User: A lysine at the end of a helix, beside a cluster of leucines, marks a site on this c-type cytochrome from Oceanithermus sp.

The target sequence is: PAPAPATPAAADGKALYQEHCAACHQDPERAPPLRDRPAWREHPDYVAQVVLFGLSGPLYQDGRAYDAPMEPLPFLSDAQVAAIVEYLTQRPFTAEAVARERAKGLTPSLVRLLRPAP

The starting minibinder is: NSEGYRRIELNLTGEEMALNIPLNKPKEERKEFVREFKKQGKRMIATVPDEEEREKRTREFKERVEEVKEILR

How do they meet?

Expert: The target's Lys104 lies against binder Met17 and Met44 and hydrogen-bonds to the backbone of binder Ala18. Target Leu106, Leu110, Leu113 and Leu114 mostly face the binder's first helix. All structures and binding effects here are computed predictions, not experimental findings.

User: Briefly, what does Q40W do for binding?

Expert: It is predicted to improve it, giving the best design so far. Gln40, in the binder's first helix, hydrogen-bonds to the backbone of target Lys104 and Gly105 and rests against Leu106 and Leu110. Tryptophan keeps all of this, and its broad ring probably covers the leucines better.

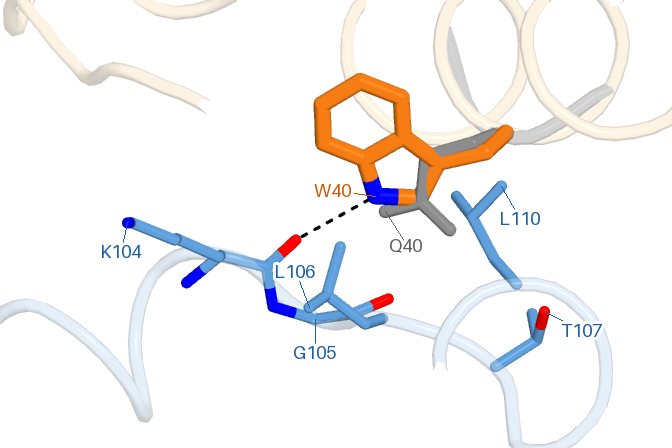
Q40W, with the old side chain gray, the new one orange, and target Lys104, Gly105, Leu106, Thr107 and Leu110 blue. These views use one predicted model apiece and draw its polar contacts as dashes; the discussion ignores those that don't recur across predictions.

User: Is W40T an upgrade?

Expert: No, a predicted downgrade, so Trp40 stays. Threonine still meets target Leu110 but loses Leu106 and the backbone hydrogen bonds, although binder Met44 gains contact with target Gly105. The position seems to need a longer reach.

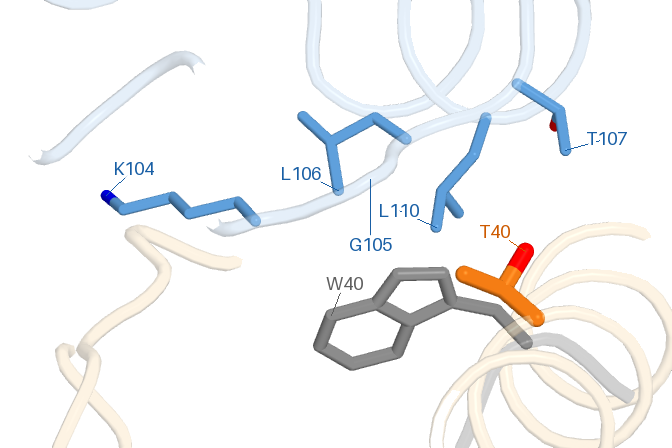
W40T beside target Lys104, Gly105, Leu106 and Leu110.

User: Would A18E be worth keeping?

Expert: Not especially; modelled binding barely changes, and Ala18 stays. This residue in the binder's second strand bonds to target Lys104 through its backbone, which glutamate can offer just as well.

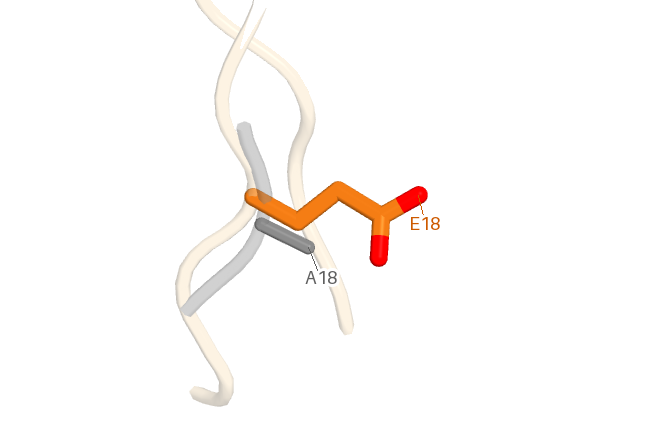
A18E, with no target residue near enough to be drawn.

User: Were the binder to carry A18D, how would it fare?

Expert: Likely on par with the best design so far, which stands. Aspartate keeps the backbone bond and adds a salt bridge to target Lys104. Pairing those charges may only repay the cost of drawing them out of water.

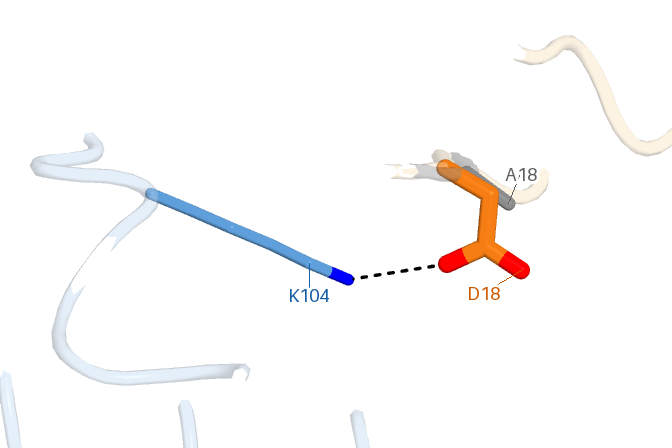
A18D beside target Lys104.

User: Should M17W+F33R count as a gain of binding?

Expert: No, the predicted loss is large, and the pair is dropped. Binder Met17 ordinarily lies against target Lys104, and Phe33, in the first helix, against Leu110, Leu113 and Leu114. The variant cannot be placed reliably, so its contacts are unknown. A charge among leucines is a plausible cause, but this step cannot separate the substitutions.

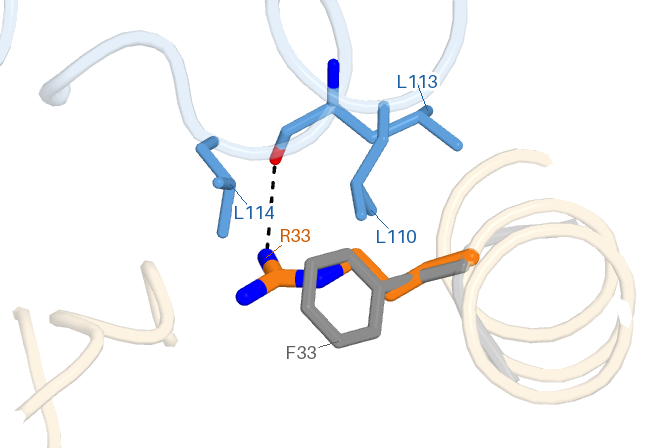
F33R with target Leu110, Leu113 and Leu114.

User: If Y5N were the only difference, would binding remain the same?

Expert: Yes, it is expected to stay about level, and Tyr5 remains. Tyrosine in the binder's first strand leans on target His43, whereas asparagine only grazes it, suggesting that this contact contributes little.

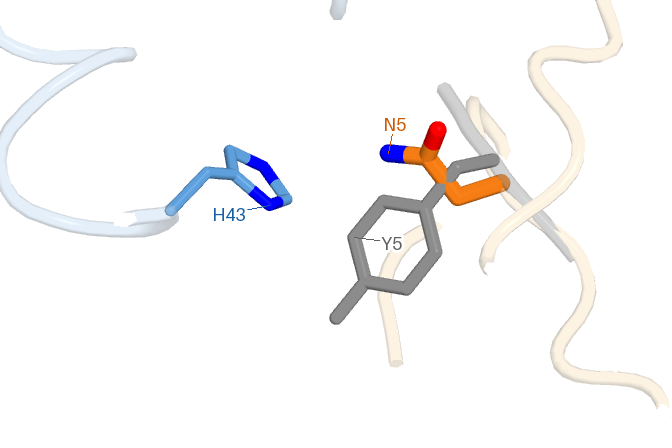
Y5N near target His43.

User: In short, how does N20Q+E29Q affect binding?

Expert: No real effect is predicted, and neither is kept. Binder position 20, in the second strand, loses a faint contact with target His43 and still brushes Leu114. Position 29, in the first helix, settles more fully against target Leu113. These shifts seem too small to matter.

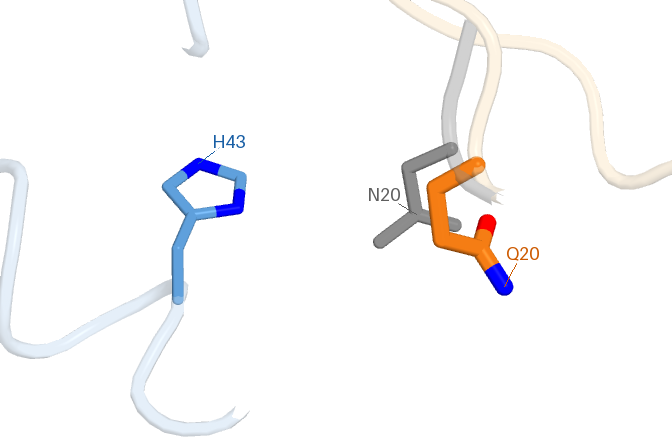
N20Q near target His43.

User: Is F33W an upgrade?

Expert: No, a large predicted downgrade, so Phe33 stays. Tryptophan retains target Leu110, Leu113 and Leu114 and even adds a hydrogen bond to the Leu113 backbone. The contacts do not explain the loss; perhaps the larger ring fits awkwardly among the leucines.

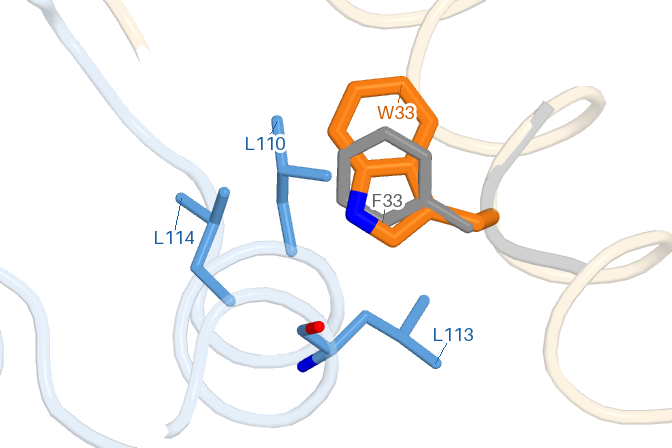
F33W with target Leu110, Leu113 and Leu114.

User: If Y5Q+F33Y were adopted, would it be worth keeping?

Expert: No, computed binding declines. Binder Gln5 only skims target His43 and Pro116, while Tyr33 meets the same leucines as phenylalanine. Since loosening the His43 contact makes little difference in Y5N, suspicion falls on the new hydroxyl at 33, though this step does not isolate it.

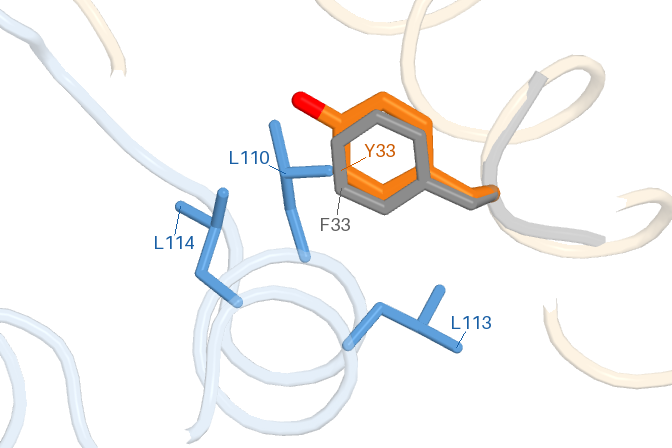
F33Y with target Leu110, Leu113 and Leu114.

User: How would a binder carrying Y5T fare against the best design so far?

Expert: Its predicted binding is on par, so nothing is replaced. Threonine, like asparagine, gives up most of the contact between binder Tyr5 and target His43. An aromatic ring again looks dispensable here.

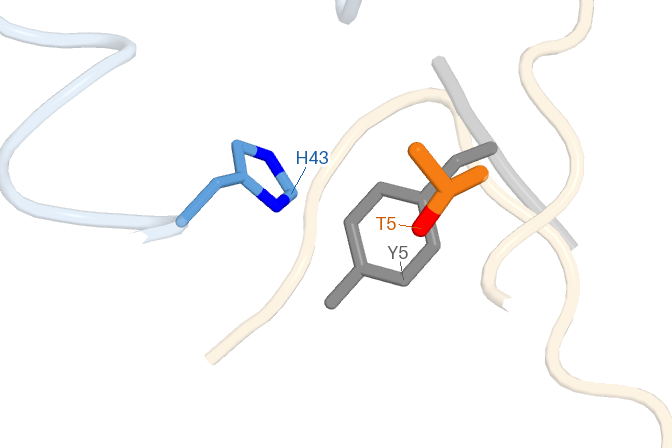
Y5T near target His43.

User: Should G4N+K25L be considered a gain-of-binding variant?

Expert: Yes, it is predicted to gain binding, and both join Trp40 in the best design so far. Both sit in binder loops. Position 4 has no lasting target contact before or after, while Leu25 trades lysine's hydrogen bond to the target Arg115 backbone for a light touch on Leu113. These contacts do not account for the gain, and neither substitution can take the credit alone.

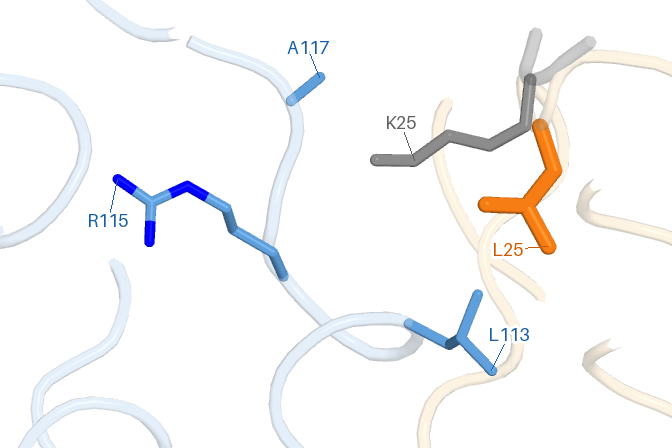
K25L with target Leu113, Arg115 and Ala117.

User: With A18G+E32M as the only difference from that design, would binding stay the same?

Expert: Yes, roughly, by prediction, and the pair is left out. Binder Gly18 keeps the backbone bond to target Lys104. In the first helix, Met32 loses glutamate's salt bridge to target Arg112 but still covers Leu113, and binder Glu36 goes from resting against target Ser109 to hydrogen-bonding with it. The salt bridge seems inessential, unless the other changes compensate.

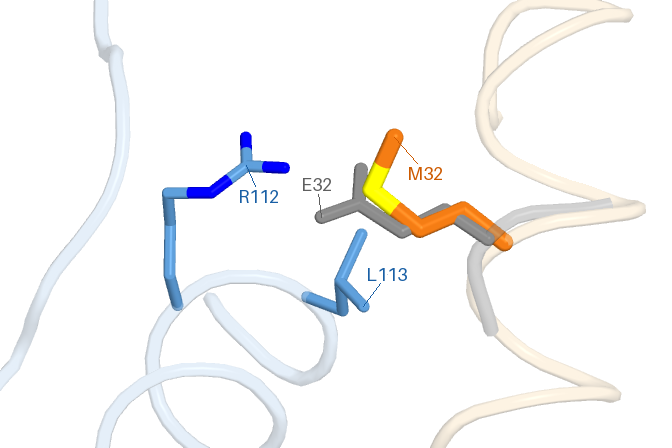
E32M beside target Arg112 and Leu113.

User: Briefly, R43K and binding?

Expert: No appreciable effect is computed, so Arg43 stays. In the best design so far, this first-helix arginine only brushes target Thr107. Lysine hydrogen-bonds to the Gly105 backbone, as arginine does in the starting design, but competition from water may cancel the benefit.

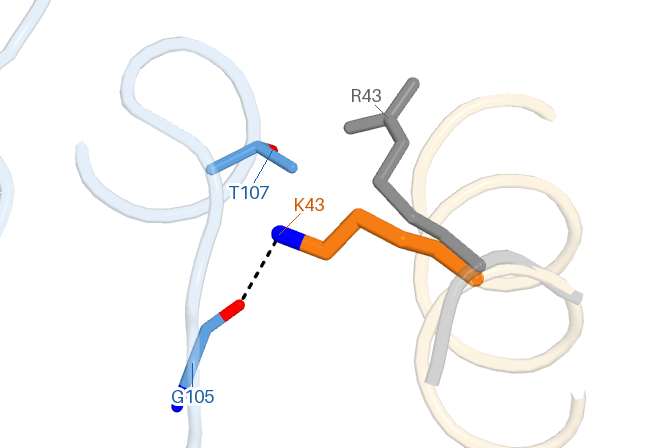
R43K beside target Gly105 and Thr107.

User: Is F37W an upgrade?

Expert: No, more of a predicted sidegrade, and it is not kept. Either ring in the binder's first helix hardly reaches target Leu110. Binder Leu19 gains contact with target Leu106, without evident benefit.

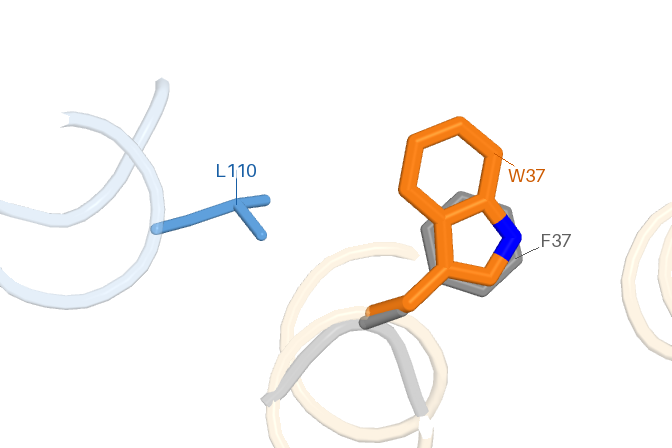
F37W near target Leu110.

User: Would F33Y on its own be worth adopting?

Expert: No, predicted binding declines, and Phe33 stays. Tyrosine still lies against target Leu110, Leu113 and Leu114, so the contacts alone give no reason. The only addition is a hydroxyl, which probably brings unwelcome bulk or polarity to a nonpolar patch. That reading also fits the variants carrying tryptophan or arginine here.

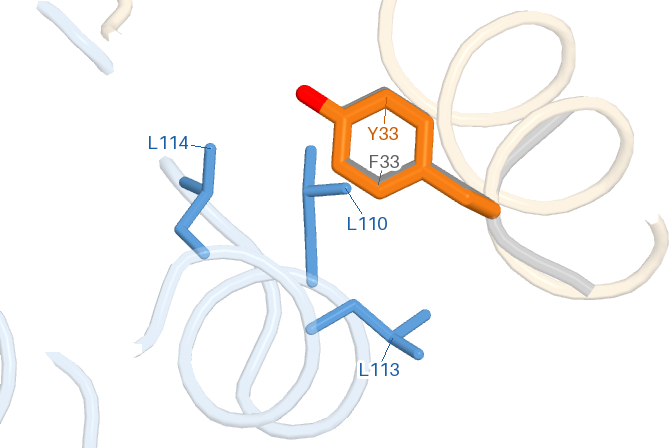
F33Y beside target Leu110, Leu113 and Leu114.

User: Were the binder to carry E15T+R43K, how would it compare?

Expert: It is expected to be level with the best design so far, which stands. Binder loop position 15 makes no stable target contact as either residue. Lys43 again swaps a glancing touch on target Thr107 for a bond to the Gly105 backbone.

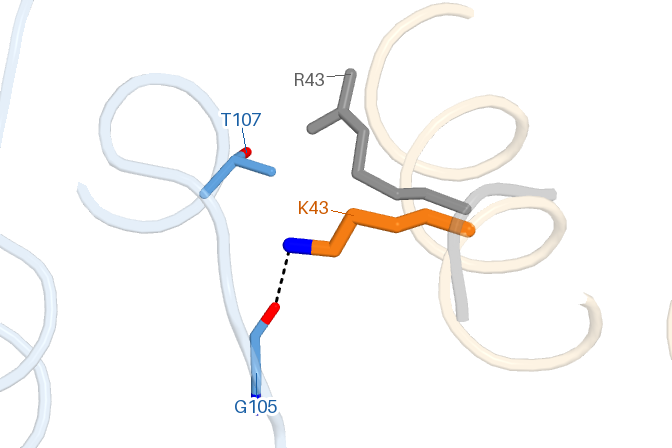
R43K with target Gly105 and Thr107.

User: Does E29Q count as a gain of binding?

Expert: No, it is modelled as neutral, so Glu29 stays. Both side chains lie against target Leu113 in this background. They are similar in shape, and the charge appears unimportant.

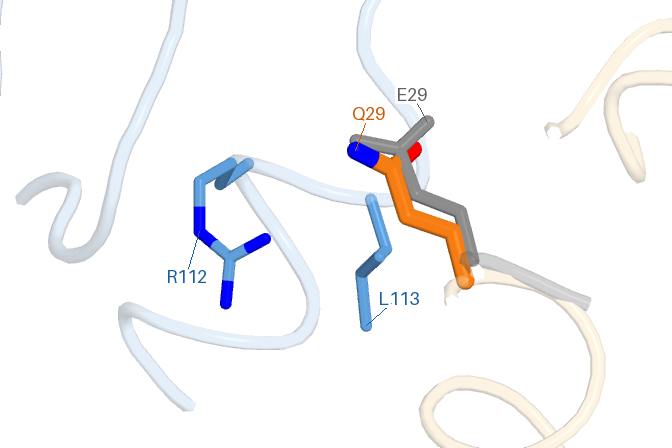
E29Q near target Arg112 and Leu113.

User: If F37M were the only difference, would binding remain the same?

Expert: Yes, about the same in the prediction, and Phe37 remains. Methionine only skims target Leu110, as phenylalanine and tryptophan do, which suggests that this binder position lies at the margin of the interface.

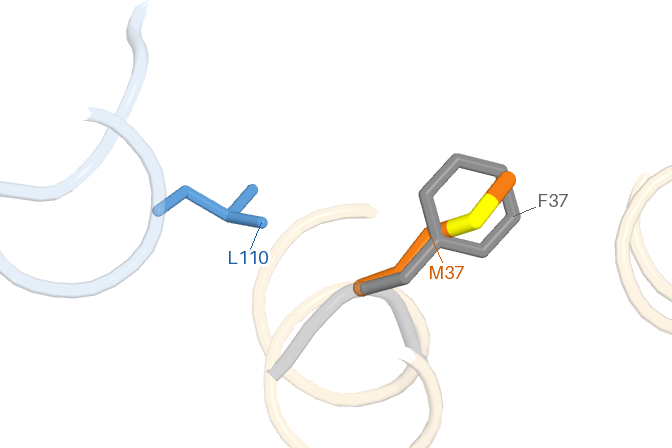
F37M near target Leu110.

User: Which design is best overall?

Expert: The one carrying G4N+K25L+Q40W, which is predicted to bind far better than the start, with a confidently modelled interface.

Its sequence is: NSENYRRIELNLTGEEMALNIPLNLPKEERKEFVREFKKWGKRMIATVPDEEEREKRTREFKERVEEVKEILR

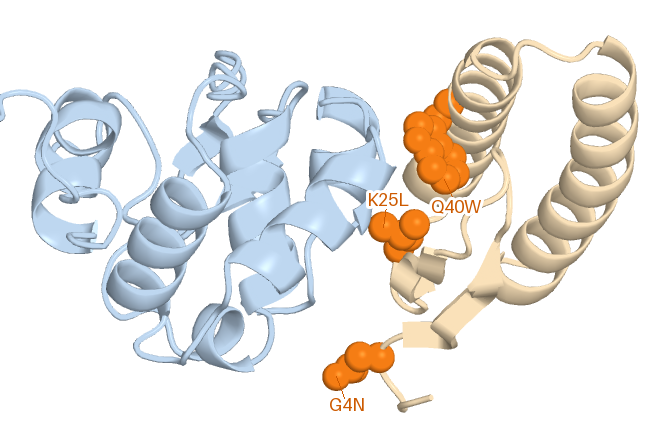
The final complex, with the target pale blue, the binder pale orange and the side chains changed by G4N+K25L+Q40W as orange spheres.

User: What does this target want from a binder?

Expert: The predictions favor well-fitted rings over the target's leucines, at binder positions 33 and 40. At 40 they favor tryptophan, which reaches target Leu106 and Leu110 while bonding to the backbone of Lys104 and Gly105; the short threonine does worse. At 33 they favor phenylalanine against target Leu110, Leu113 and Leu114, and argue against larger or more polar replacements. They also favor binder Asn4 and Leu25 together, for reasons that remain unclear.

Binder Met17 and Met44 lie against target Lys104, though neither is varied alone, and position 18 bonds to it through the backbone with every residue tried. Binder positions 5, 29, 37 and 43 tolerate the single substitutions tried. Extra salt bridges or hydrogen bonds around the site bring no predicted gain, so avoid seeking them at the expense of the fit against the leucines.